Designing a minibinder for the glucose-specific phosphotransferase enzyme IIA component

How can a small helical protein cover exposed nonpolar side chains while satisfying the carboxylates, histidines and backbone groups among them? That is the problem posed by this site on the glucose-specific phosphotransferase enzyme IIA component from Bacillota. Every structure and binding effect described here is a computational prediction, not a measurement.

Target sequence: MFSLFKKEKFKIVSPLDGQLILLKDVPDSVFSQKLMGDGFAIIPQSQVVVSPISGVAESVFPTGHAVGIKTKDGIECIVHIGLDTVELNGEGFTSLISQGDYVKAGEPIVQFDSQFIKDKGYNLTTMVVFPSGYEKDFNLGEREVKKGEVLF

Starting binder, 93 residues: MSEAERRIRRRIEEFLDEYFEEGSIHRSAFKRGAYRLLEEAAEAGSPGAYRAIKRLLKRVRELREQGFSEEELFDVKGRLLAEALEEIEEYRR

The binder starts with two helices against the target. On helix 2, its K31, Y35, L38, E39 and A42 cover a patch around target M36 and F61. On helix 3, its Y50 hydrogen-bonds to target H65 and H80, and its K54 forms salt bridges with target D28 and D84. All substitutions are in the binder, and each design is made from and compared with the incumbent, the best design so far.

Design 1. Problem: Is the binder predicted to be worse after G45R than the starting design?

Solution: No, it is predicted to bind far better. G45, in the loop between helices 2 and 3, has no steady contact with the target. Arginine lies against target P62 and N89 and hydrogen-bonds to both the side chain and backbone of N89. Its long stem and hydrogen-donating tip probably give the loop an anchor that glycine cannot supply. This design becomes the incumbent.

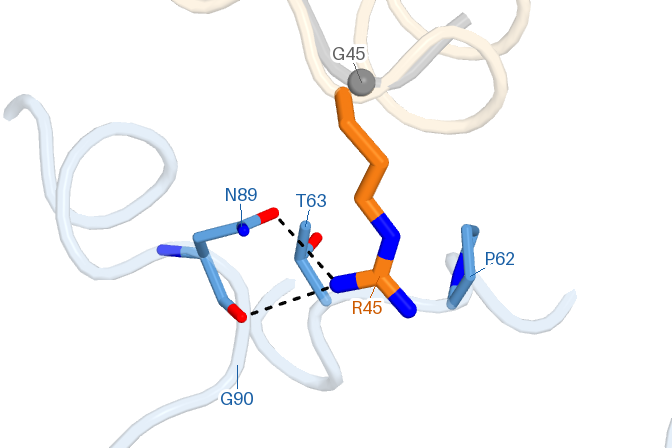
G45R near target P62 and N89, with the old side chain in gray, the new one in orange and target residues in blue. Dashes in these pictures mark polar contacts in a single prediction; the text counts only contacts that most of the models share.

Design 2. Problem: Relative to the incumbent, is the variant with K31E and K54E predicted to be a tighter or a looser binder?

Solution: Much looser, and no reliable bound arrangement emerges. In the incumbent, K31 rests on target M36, G37 and P131, while K54 pairs with target D28 and D84. Glutamate at 54 would face two like charges, a plausible cause, although the two charge reversals are not tested separately. Both lysines stay.

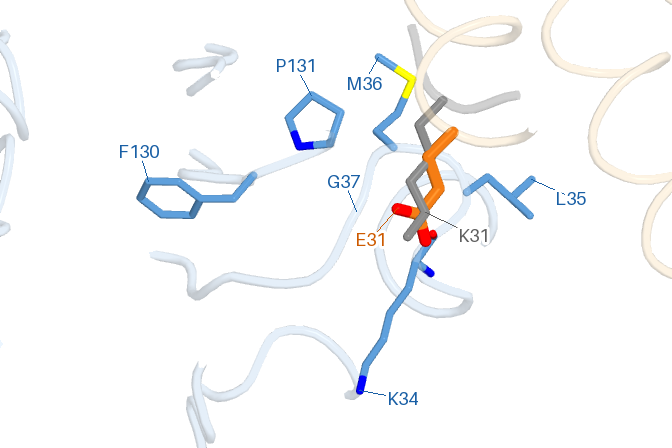
K31E beside target M36, G37 and P131.

Design 3. Problem: Is the variant with A34S and E39D expected to be worse at binding than the incumbent?

Solution: Yes, far worse, and its placement on the target is uncertain. On helix 2, A34 only grazes target M36, and E39 leans on target F61. Serine adds polarity beside a methionine, aspartate shortens the reach toward the ring, and both favor helices less than the residues they replace. Any of these effects could contribute, and the pair is dropped.

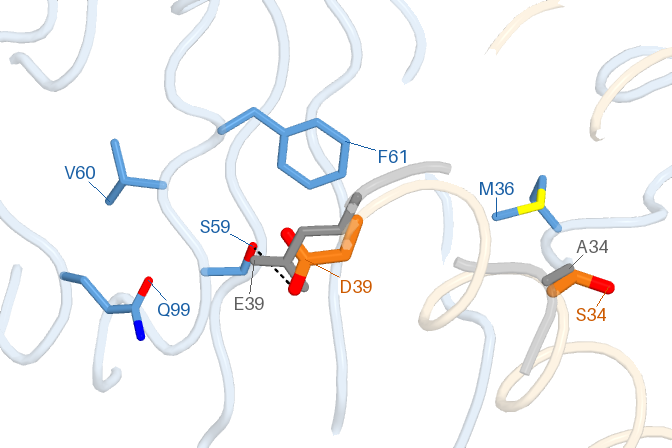
E39D and A34S near target M36, S59 and F61.

Design 4. Problem: Is the binder predicted to be worse after S28H and R45I?

Solution: Yes, much worse, with no dependable model of the complex. Isoleucine cannot make the hydrogen bonds that R45 offers target N89. Histidine also adds bulk on helix 2, where S28 lightly brushes target P131 and S132. Losing the loop anchor is a reasonable suspect, but the histidine may share the blame. The incumbent stands.

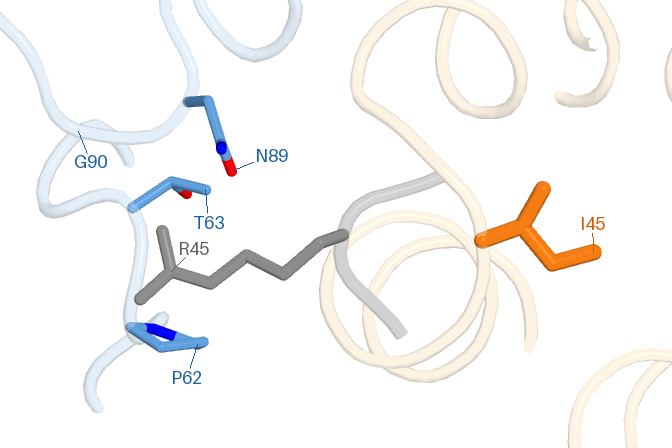
R45I near target P62 and N89, with the variant laid onto the earlier design's pose.

Design 5. Problem: Is the K31R variant modelled as a tighter or a looser binder than the incumbent?

Solution: Neither; predicted affinity is about the same. Arginine keeps the lysine's packing on target M36, G37 and P131 and adds a hydrogen bond to the P131 backbone. Nearby, binder R32 gains a salt bridge with target E76, and binder A34 settles against target M36. These extra contacts bring no clear benefit, so the substitution is not kept.

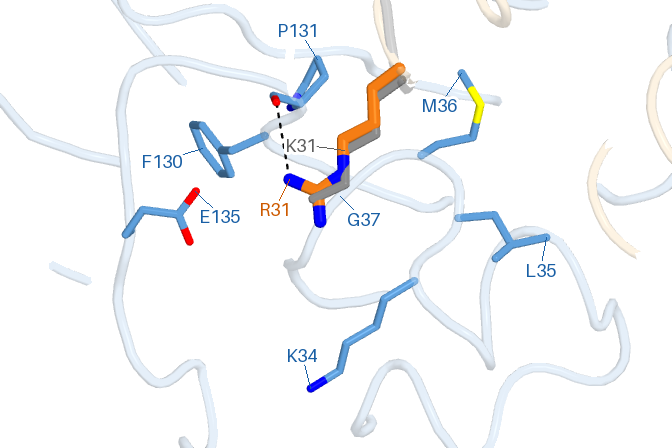
K31R alongside target M36, G37 and P131.

Design 6. Problem: Is the R45K variant predicted to be worse at binding than the incumbent?

Solution: Yes, it is worse. Lysine keeps the positive charge but only skims target N89, losing the hydrogen bonds and the packing on target P62. This single substitution suggests that the loop needs more than charge, probably arginine's reach and its broad, flat set of donors. R45 stays.

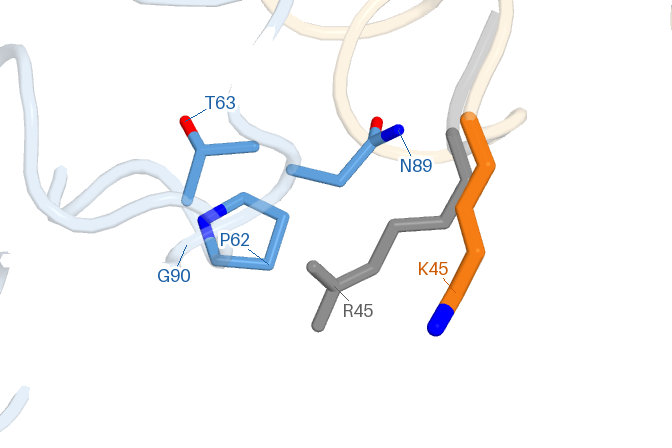
R45K near target P62 and N89.

Design 7. Problem: Is the binder expected to be worse after E39F, K54R and K58H?

Solution: Yes, it is predicted to bind worse. Phenylalanine at 39 keeps the contact with target F61 and adds target S59. Arginine at 54 preserves both salt bridges. On helix 3, where K58 hardly reaches target S29 and L35, histidine hydrogen-bonds to S29 and packs against S29 and V30. These contacts do not explain the loss, and none of the three is carried forward.

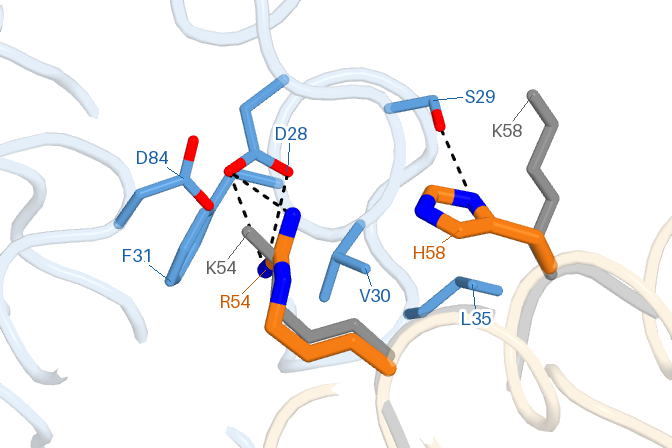
K54R and K58H near target D28, S29, V30 and D84.

Design 8. Problem: Relative to the incumbent, is the S28A variant predicted to be tighter or looser?

Solution: Neither; it roughly matches the incumbent. Alanine rests against target S132, which serine only brushes, while binder R45 loses its packing on target N89. The hydroxyl at 28 appears dispensable here, but removing it gains nothing evident, so serine remains.

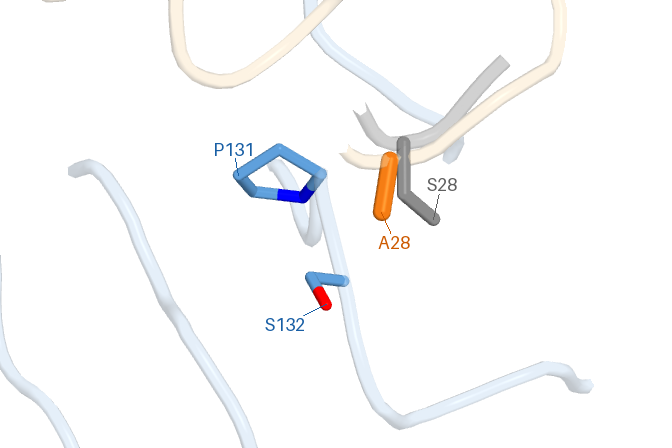
S28A beside target P131 and S132.

Design 9. Problem: Is the variant with H26F, K31R and K58L predicted to be worse at binding than the incumbent?

Solution: No, it is better. Leucine at 58 turns lysine's glancing contact into packing on target S29, V30 and L35, a largely nonpolar patch that should suit it. R31 again bonds to the target P131 backbone, and binder R32 trades packing on target E76 for a salt bridge. Loop position 26 has no steady target contact before or after. Since K31R alone changes little, leucine is an attractive explanation, but it is not isolated. All three substitutions enter the new incumbent.

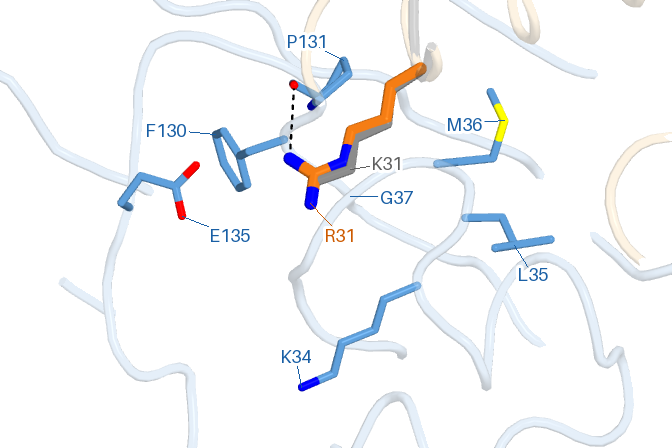
K31R next to target M36, G37 and P131.

Design 10. Problem: Is the binder predicted to be worse after E18R, R61N and R93Q?

Solution: No, it binds about the same in the prediction. Position 18 on helix 1 and position 93 at the chain's end make no lasting target contact with either residue. On helix 3, asparagine at 61 keeps arginine's contact with target L35 and adds a hydrogen bond to target Q33. This edge seems to tolerate a shorter, neutral side chain, at least in this combination. The incumbent is unchanged.

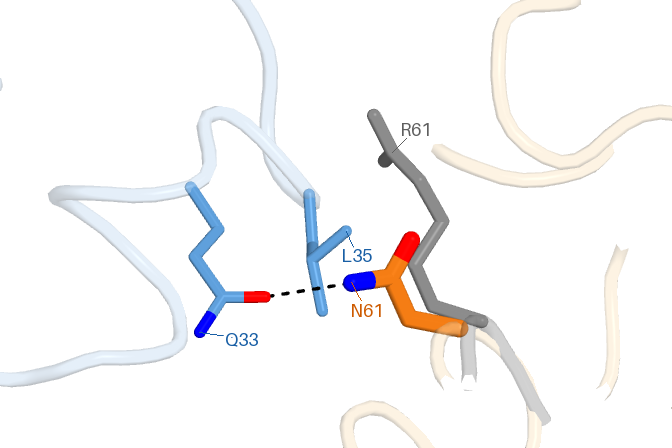
R61N beside target Q33 and L35.

Design 11. Problem: Is the Y35F variant expected to be a tighter or a looser binder than the incumbent?

Solution: Neither; computed affinity is about level. Binder Y35 sits among target M36, S59, F61 and I78, hydrogen-bonding to S59 and the backbone of target G68. Phenylalanine loses those bonds but keeps the packing and also touches G68. The ring therefore seems to matter more than the hydroxyl, whose bonds may only repay the cost of leaving water. Tyrosine is retained.

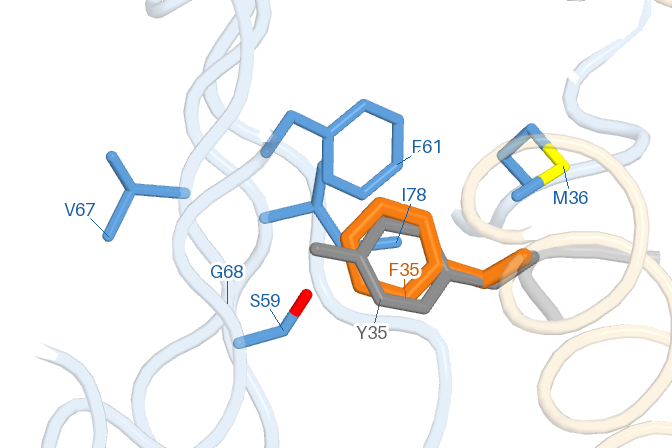
Y35F among target M36, S59, F61, G68 and I78.

Design 12. Problem: Is the variant with R45M and R61L predicted to be worse at binding than the incumbent?

Solution: Yes, far worse. Methionine at 45 lies against target T63 and N89 but gives up arginine's hydrogen bonds to N89 and its packing on target P62. Leucine at 61 still contacts target L35. The result with R45K points toward position 45 as the cause, though a cost from R61L cannot be excluded. Both arginines stay.

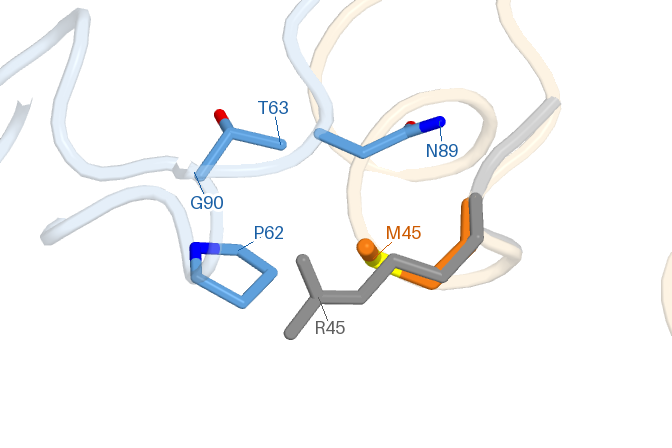
R45M near target P62, T63 and N89.

Design 13. Problem: Is the binder expected to be worse after A42E, E43A and L58P?

Solution: Yes, much worse, and the prediction settles on no convincing complex. Glutamate puts charge and bulk where binder A42 meets target F61. Alanine shortens the side chain with which binder E43 rests on target P62. Proline is likely to distort helix 3 where L58 packs against the target. With several plausible causes, none can be singled out, and the set is discarded.

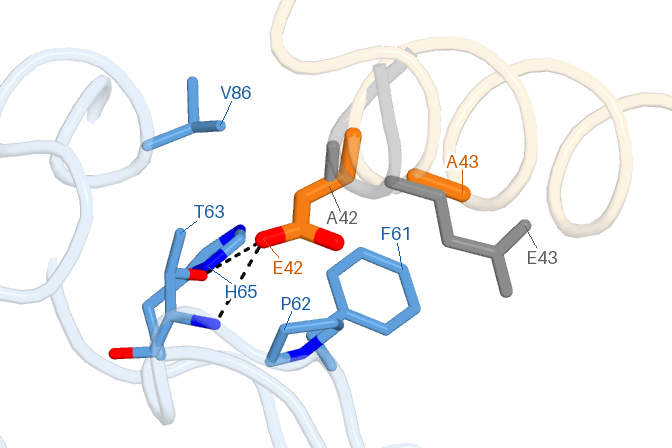
A42E and E43A near target F61 and P62.

Design 14. Problem: Is the variant with R31Q, Y35Q and E39S predicted to be tighter or looser than the incumbent?

Solution: Much looser. Glutamine at 31 keeps its packing, and its hydrogen bond moves from the backbone of target P131 to that of target K34. Glutamine at 35 keeps target M36 and I78 but loses F61 and the bonds to S59 and G68. Serine at 39 still touches target F61 but lacks glutamate's bond to S59. Elsewhere, binder R45 gains a bond to the target P62 backbone, while binder R32 loses its salt bridge and binder S28 its packing on target S132. Given the tolerance for Y35F, losing the ring is a likely but unproven contributor. The incumbent holds.

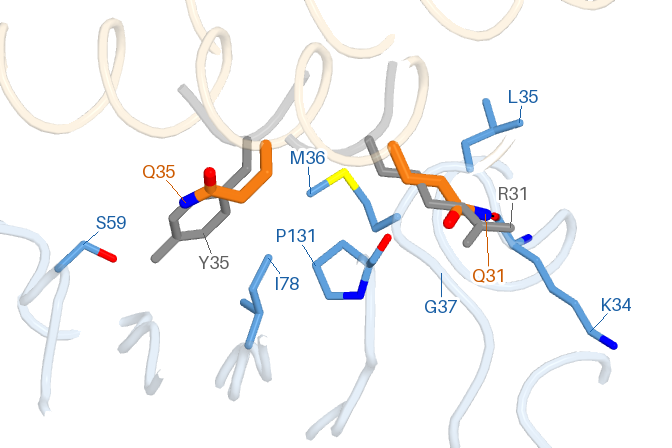
R31Q and Y35Q near target K34, M36, I78 and P131.

Design 15. Problem: Is the variant with R27N and F74E predicted to be worse at binding than the incumbent?

Solution: No, it is better. Neither position 27, in the loop before helix 2, nor position 74, on helix 4, steadily contacts the target before or after. However, binder F26 now packs on target L35, and binder A34 on target M36. The effect may be indirect, through the binder's fold or seating, and cannot be assigned to either substitution. Both are kept.

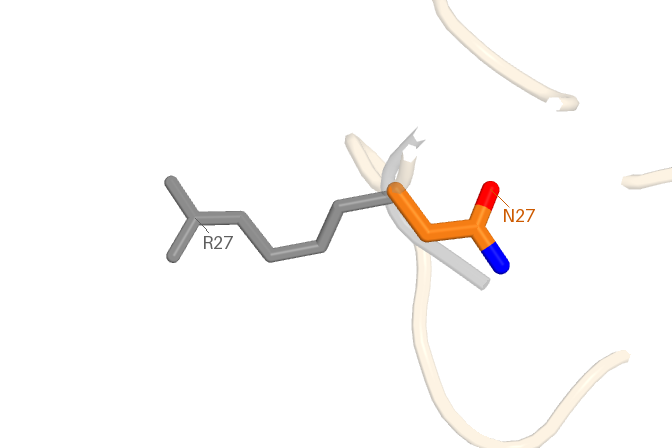
R27N, with no target residue close enough to be drawn.

Design 15 is the best overall. It carries H26F, R27N, K31R, G45R, K58L and F74E, has a confidently modelled interface, and is predicted to bind far better than the starting design.

Final binder: MSEAERRIRRRIEEFLDEYFEEGSIFNSAFRRGAYRLLEEAAEARSPGAYRAIKRLLLRVRELREQGFSEEELEDVKGRLLAEALEEIEEYRR

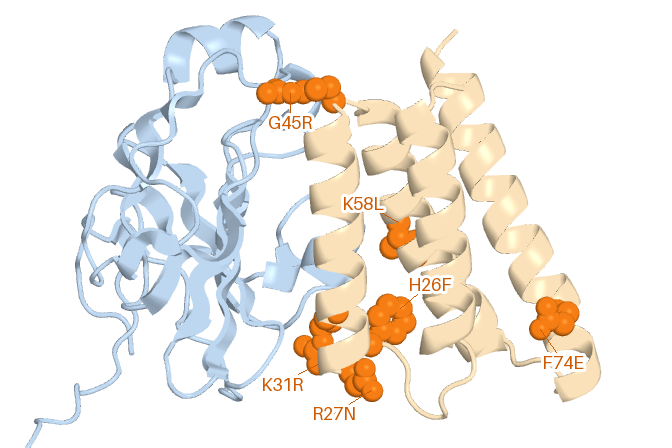
The final complex, with the target in pale blue, the binder in pale orange and side chains that differ from the start as orange spheres.

What does this target want from a binder? The predictions most clearly favor arginine at binder position 45, reaching over target P62 to hydrogen-bond with N89. They accept either tyrosine or phenylalanine at 35, among target M36, F61 and I78, and either lysine or arginine at 31. Evidence from combined substitutions favors a positive residue at 54 facing target D28 and D84, leucine at 58 against target V30 and L35, alanines at 34 and 42, and glutamate at 39. Binder R32, L38 and Y50 also carry the modelled interface, although they are never varied.

The predictions argue against replacing R45, even with lysine. Less directly, they discourage acidic residues at 31, 42 and 54, loss of the ring at 35, and proline in helix 3. Extra contacts alone do not reliably improve predicted binding, and positions away from the interface can still matter.